# Redesigning a minibinder against SpoIIAA-like

The target was SpoIIAA-like, from Alphaproteobacteria: MAVSYEFSPEDNLCVWSMSGRLTANVMVGIVLAARADAGWSNDYNFLTIITNASLADVSADDTATLVHQLAELDTPRADGKRKRAAVVCSDEMAAGLLVYYELHSRTERMTDERFFRSEAAARAWLTGPAD

The starting minibinder was: NLYDELEKTLKERVGKMTYDEKYSFFKNISFKLIDELVEKNKGKVTEKEKIKALGRAYDIYREYVKQ

The two are predicted to dock like this:
């Protein structure tokens, strides 16, 4: 299990890197750590890159727990607009997980979540014009 | 029912689907599940009820994609 964060102020991003067997507790923990970092900005959009990860053990209940816990950590941007949160994952399990997560997150979170297979496509969306 | 359709399609075809086909298929049947739930209950469906129905669909999906 490896999770980390990196700030990219020039792109207005917090970049999350995740690999291995992912759990809600680990993901919440890394978000708390990043928010405590002096480089954190509430205005950052999110880019999550998931590589070499097993999502087979991520159930609907695990996903609901994750969404709820992350919703409690959400902070609005200073401009009041929703954060754009791109998730990059090519794992075959992710297709169904991403649909369920996307639909669940619209109910509880302050983010505009989208899922991509390539980092290039995700970065294009994150830095492109607002809708 | 749509859960039986989901399971049958996954059992028969998931091994031949690309990532984009799986995503489109699952998204399409997820919306159909919500529409059916809303119609059956004459529009009286909470967001939690919708999420529960989708979670059941996702857990079925997960069982077959793992193979």
């Amino acid at each position: 299990m490896a999770v980390s964060y990196e700030f990219s102020p020039e792109d207005n991003l917090c970049v999350w890197s995740m690999s291995g067997r992912l759990t809600a507790n680990v993901m919440v923990g890394i978000v708390l750590a990043a928010r405590a970092d002096a480089g954190w900005s509430n205005d950052y959009n999110f880019l999550t890159i998931i590589t070499n990860a097993s999502l087979a053990d991520v159930s609907a209940d695990d996903t609901a727990t994750l969404v709820h816990q992350l919703a409690e950590l959400d902070t609005p941007r200073a401009d009041g607009k929703r954060k754009r949160a791109a998730v990059v994952c090519s794992d075959e399990m992710a297709a169904g997980l991403l649909v369920y997560y996307e639909l669940h997150s619209r109910t509880e979170r302050m983010t505009d979540e989208r899922f991509f297979r390539s980092e290039a496509a995700a970065r294009a969306w994150l830095t492109g014009p607002a809708d | 029912n749509l859960y039986d359709e989901l399971e049958k399609t996954l059992k028969e075809r998931v091994g031949k689907m690309t990532y984009d086909e799986k995503y489109s298929f699952f998204k399409n049947i997820s919306f159909k599940l919500i529409d059916e739930l809303v119609e059956k209950n004459k529009g009286k469906v909470t967001e939690k009820e919708k999420i529960k129905a989708l979670g059941r669909a996702y857990d079925i999906y997960r069982e077959y994609v793992k193979q």

Every structure and effect here was predicted, and none was measured.

## Y19->F

The first candidate removed the hydroxyl from Y19, which lay in binder helix 2 against the target's A95 and R117. It ranked level with its parent, the best design so far, and was set aside. F19 reached further, to target S90, D91, E92 and L98, but packing lost at binder F31 and Y61 may have cancelled any gain.

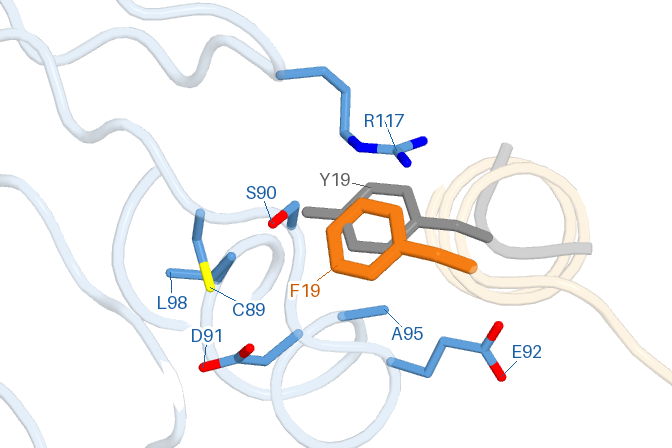
Y19->F near target A95 and R117, with the old side chain gray, the new one orange and target residues blue. Each close-up shows one of several predicted models, with close polar atoms joined by dashes; a bond that most other predictions lack is treated as absent in the text.

## L54->A

In binder helix 3, L54 rested on the target's Y100 and L103. Trimming it to alanine had a neutral predicted effect, so the parent stayed. A54 still touched Y100, suggesting that its contact with L103 was dispensable here.

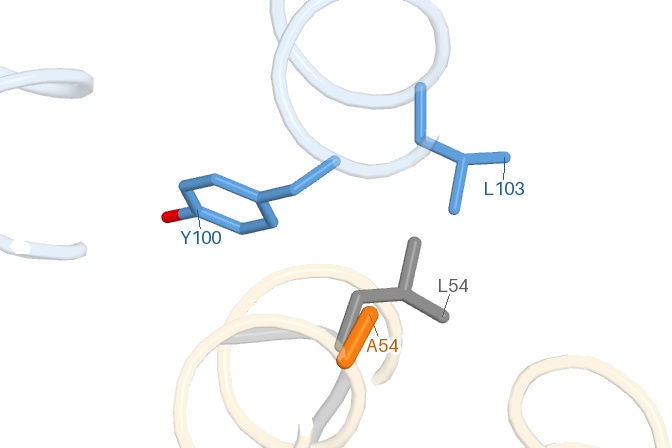
L54->A beside target Y100 and L103.

## Y19->F/F26->M/D59->E

Here Y19->F returned with two companions. F26, in helix 2, covered target G96 and V99, while D59, in helix 3, hydrogen-bonded to the backbone of target A60.

This candidate scored far above the parent and took its place. F19 settled against target S90, D91, A94, A95 and F115, M26 touched V99, and E59 kept the backbone bond. Binder Y23 also reached target F115, and binder Y61 traded target A95 for M93. The more flexible side chains may have let the helices seat better, though this comparison could not credit any one replacement.

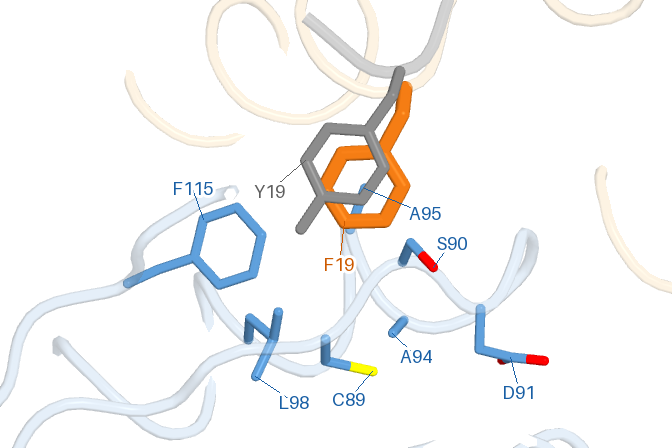
Y19->F among target S90, D91, A94, A95 and F115.

## V14->L

V14, in binder helix 1, had no lasting contact with the target. With leucine there, the candidate ranked higher and became the parent, carrying the three earlier replacements along. L14 made no lasting contact either, and binder Y61 lost a hydrogen bond to the backbone of target G96. The contacts did not explain the gain; perhaps leucine improved the binder's internal packing.

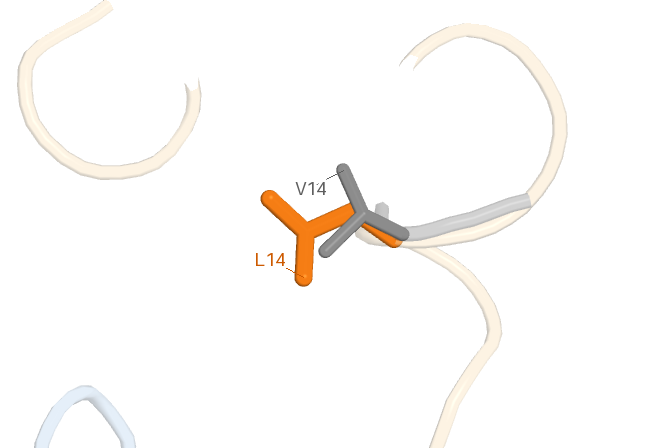
V14->L, with no target residue near enough to draw.

## V65->A

Near the end of helix 3, V65 leaned on the target's M93. The alanine candidate was about as likely to bind, by the model, and was not kept. A65 still reached M93, so a methyl group seemed sufficient. Elsewhere, binder K22 met target A95, and binder D20 lost its salt bridge to target R117.

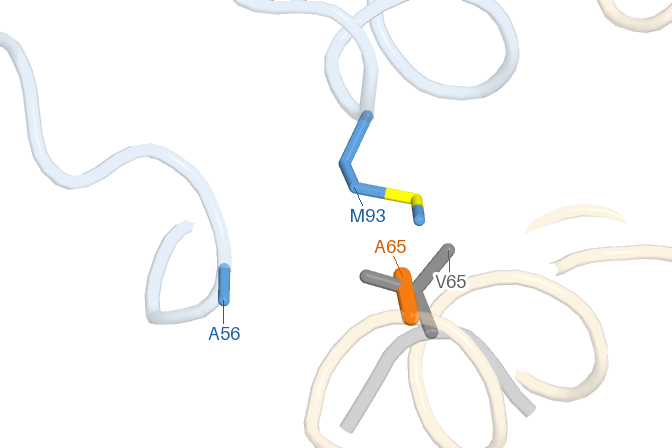
V65->A near target A56 and M93.

## M26->E/L54->V/G55->L

These replacements fell where binder M26 covered target G96 and V99, binder L54 met Y100 and L103, and binder G55 grazed A60 and Y100. The candidate ranked far lower, and the model could not place it reliably on the target. Burying a glutamate against a nonpolar patch was one plausible cost. Leucine may also have crowded position 55, and valine generally suits helices less well than leucine.

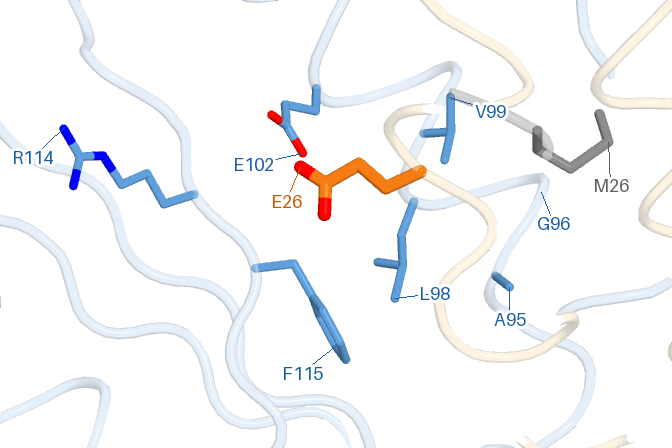
M26->E laid onto the parent's pose, near target G96, V99 and E102.

## T9->I/F31->D/L54->A

T9, in helix 1, had no regular partner on the target, whereas F31 in helix 2 and L54 both touched target L103, with L54 also on Y100. The predicted effect was negative. Neither I9 nor D31 held a contact, A54 only brushed its partners, and binder M26 came off target V99. Since L54->A alone had been tolerated in the starting design, the likely trouble was losing F31, or both nonpolar side chains together.

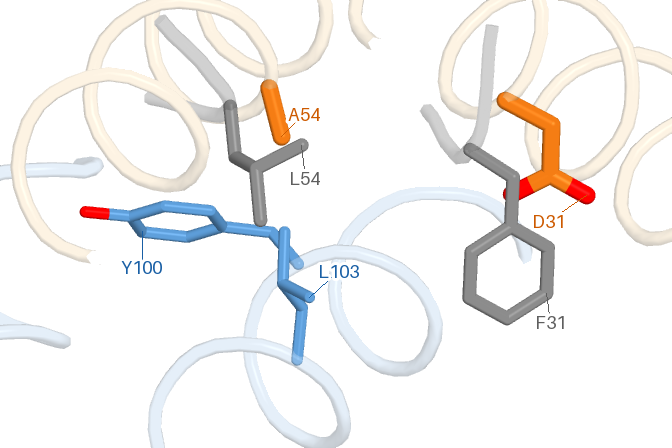
L54->A and F31->D with target Y100 and L103.

## E59->F

Binder E59 touched target A60 and hydrogen-bonded to its backbone. With phenylalanine in its place, the candidate was predicted to bind much more weakly. F59 found no lasting partner, and binder Y58 lost its packing against target V58. This target loop apparently needed a hydrogen-bond acceptor, a role the phenyl ring could not fill.

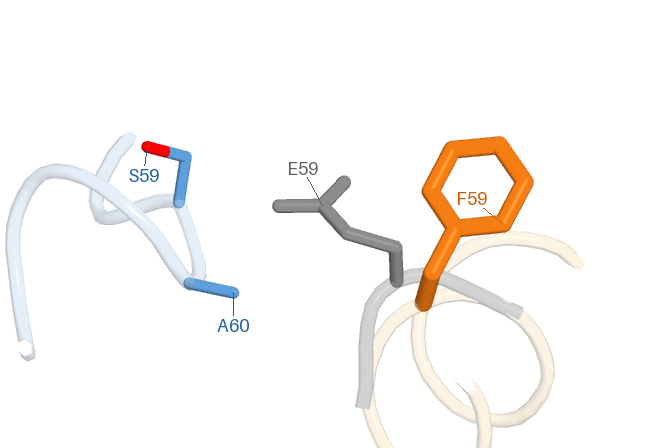
E59->F beside target S59 and A60.

## K22->G/Y61->F/V65->A

In the parent, K22 of helix 2 bonded to the backbone of target E92. In helix 3, Y61 bonded to the backbone of target M93 and touched G96, while V65 lay against M93. The candidate scored below the parent.

G22 merely skimmed target A95, F61 lay on M93, A95 and G96, and A65 kept M93. Both backbone bonds were gone, which probably mattered, since V65->A alone had been neutral. Glycine may also have loosened helix 2.

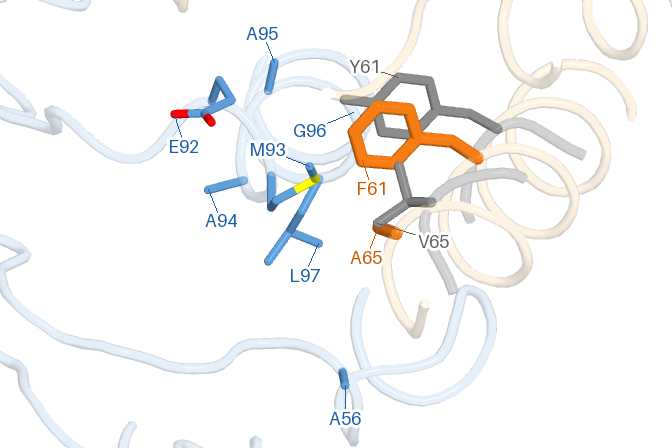
Y61->F and V65->A near target M93, A95 and G96.

## F19->E/K27->L/Y61->L

Binder F19 nestled among target E92, A95, L98 and R117. K27, also in helix 2, touched target V99 and paired with E102, though it sat near the positive R106, and binder Y61 held the target's M93 backbone. By the model, this candidate was far less likely to bind, and no dependable complex emerged. Plausibly, E19 was repelled by target E92, while the leucines gave up a salt bridge and a hydrogen bond.

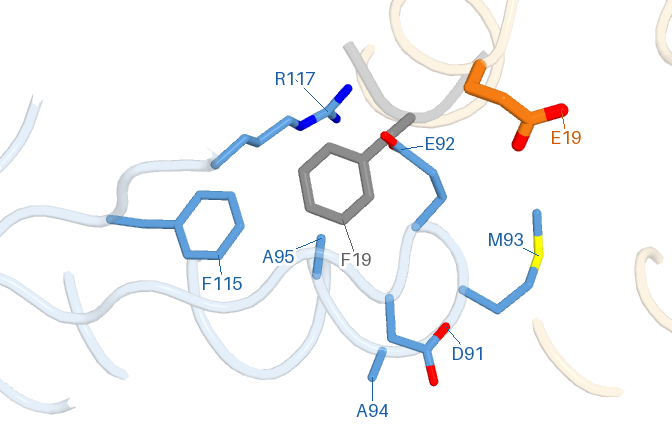
F19->E near target D91, E92, A95 and R117.

## E12->K/Y61->F/E63->S

Neither E12 in helix 1 nor E63 in helix 3 consistently touched the target, while Y61 engaged target M93 and G96. The candidate ranked lower. K12 and S63 stayed unengaged, and F61 packed against both target residues without the hydrogen bond. Binder K22 also lost its bond to target E92. The missing hydroxyl was again a suspect, although the altered charges could have contributed.

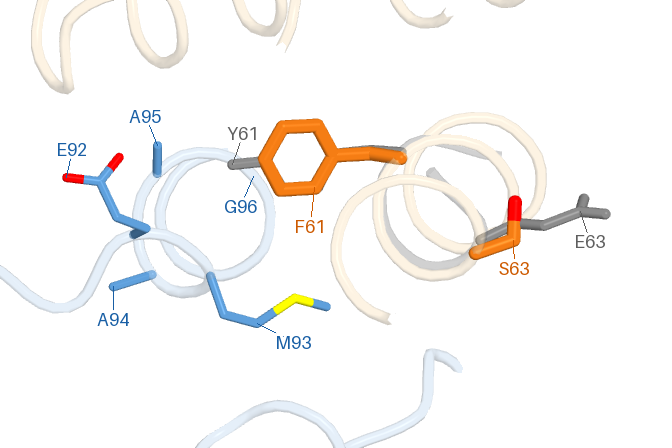
Y61->F and E63->S with target E92, M93 and G96.

## E59->D

This replacement restored the starting aspartate where binder E59 bonded to the backbone of target A60. The predicted effect was negative. D59 made the same contacts, so these offered no explanation, but glutamate's extra methylene may have allowed better geometry. The result suggested that D59->E had supplied part of the earlier gain.

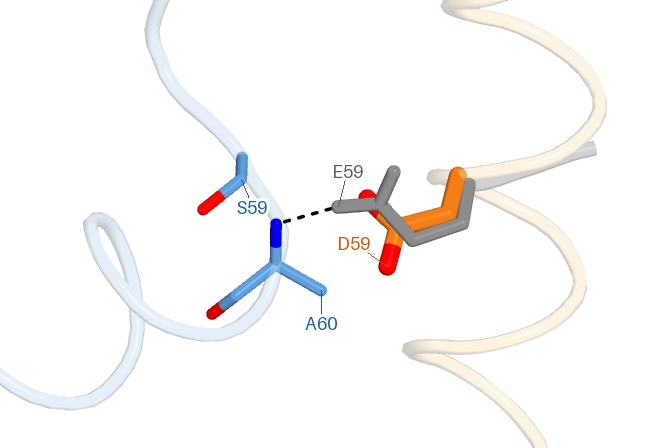
E59->D beside target S59 and A60.

## K27->H/I51->N/R62->M

Binder K27 formed a salt bridge with target E102. In helix 3, I51 sat on target Y100 and H104, and R62 bonded to the backbones of target A56, D57 and V58. The candidate scored far below the parent.

H27 touched target V99 without the salt bridge, N51 gained a hydrogen bond to H104 but left Y100, and M62 simply rested on A56. A new bond from binder K66 to the A56 backbone was apparently too little to offset these losses.

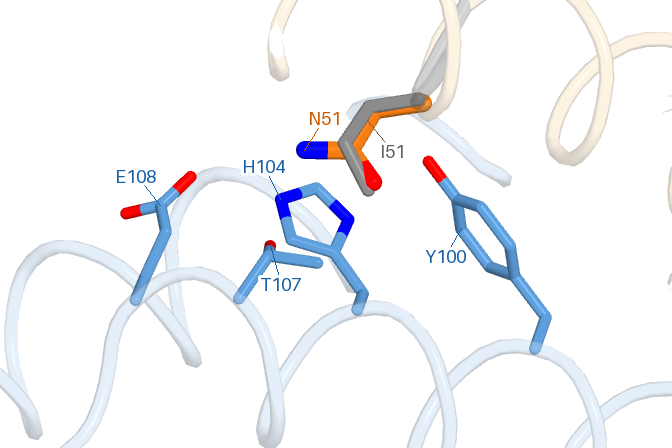
I51->N near target Y100, H104 and T107.

## M26->L/I51->L/G55->L

Leucine replaced three binder residues: M26 over target G96 and V99, I51 against Y100 and H104, and G55 just within reach of A60 and Y100. Binding was predicted to be much weaker, with no trustworthy arrangement of the two proteins. Both candidates containing G55->L ended this way, suggesting too little room there, although that replacement was never tested alone.

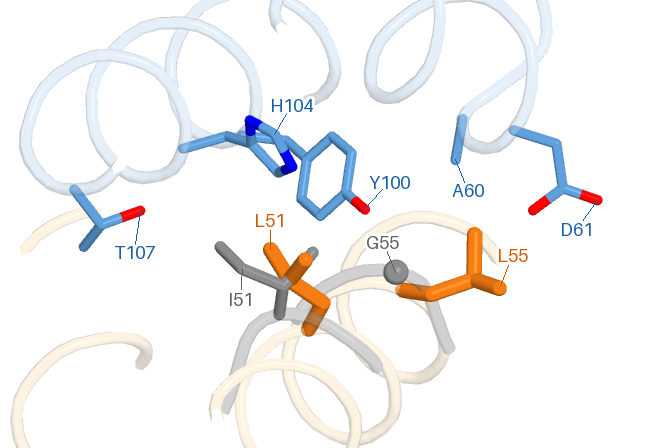
I51->L and G55->L near target A60, Y100 and H104.

## D20->I

D20, in binder helix 2, paired its negative charge with target R117. The isoleucine candidate ranked far lower. I20 still touched R117 but could form no salt bridge. Binder K22 lost its bond to target E92, and binder Y61 shifted its bond from target M93 to E92. Because the bridge had vanished harmlessly with V65->A, the cost probably also reflected these shifts, or a nonpolar group pressed against arginine's charge.

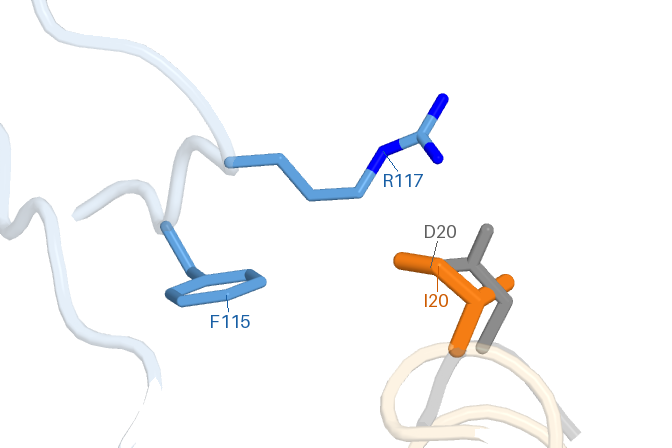
D20->I beside target F115 and R117.

## Y23->R/S30->E/Y61->T

In helix 2, Y23 lay against target V99 and F115 and hydrogen-bonded to E102, while S30 lightly touched V99 and L103. Binder Y61 met target M93 and G96. The predicted effect was strongly negative, and the binder's position was too uncertain to read contacts from. Removing two aromatic rings while bringing charges to a largely nonpolar surface was a likely cause.

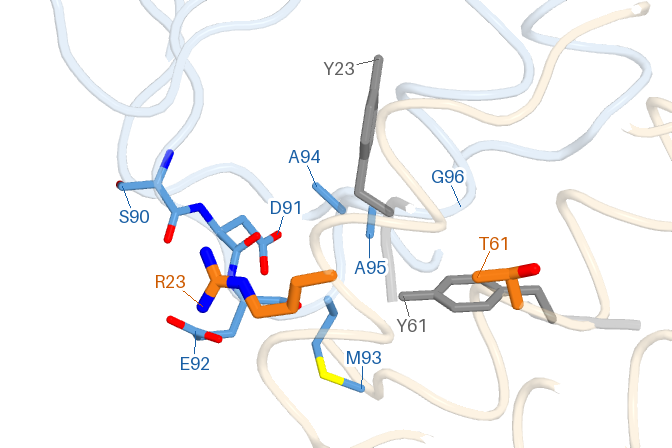
Y23->R and Y61->T laid onto the parent's pose, near target M93, A95 and G96.

## What this target wanted from a binder

The best design carried V14->L/Y19->F/F26->M/D59->E and ranked far higher than the start, with a confidently predicted interface.

Its sequence was: NLYDELEKTLKERLGKMTFDEKYSFMKNISFKLIDELVEKNKGKVTEKEKIKALGRAYEIYREYVKQ

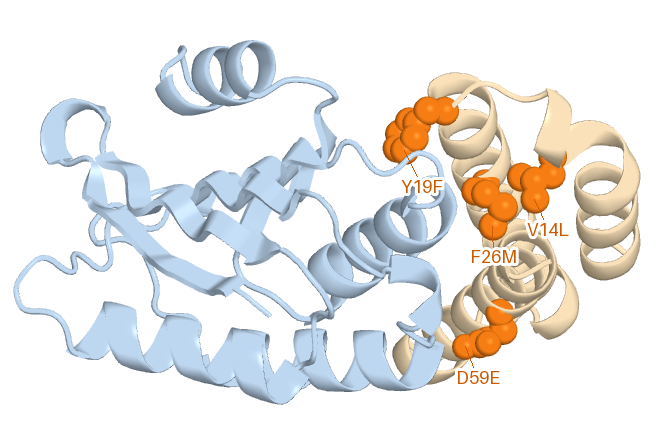
The whole final complex, with the target pale blue, the binder pale orange and the side chains of V14->L/Y19->F/F26->M/D59->E as orange spheres.

The predictions favored nonpolar cover for the target helix from A95 to H104, supplied by binder F19, Y23, M26, F31, I51, L54 and Y58. Of these, Y58 spanned that helix and the target's V58 to A60 stretch, but was never varied. Positions 54 and 65 each tolerated alanine, and away from the interface, leucine was preferred to valine at 14.

Around that core, the predictions favored well-placed polar groups. Single replacements gave the clearest evidence: aspartate at binder position 20, facing target R117, and glutamate at 59, reaching the target's A60 backbone. Combined replacements pointed less firmly to keeping binder K27 for target E102, and binder K22, Y61 and R62 for hydrogen bonds to the target's backbone.

The model disfavored the nonpolar replacements tried at 20 and 59, and even a shorter acid at 59. Judging from combinations only, it also argued against bulk at 55, loss of the hydroxyl at 61, and charges at binder positions 19, 23, 26 and 31.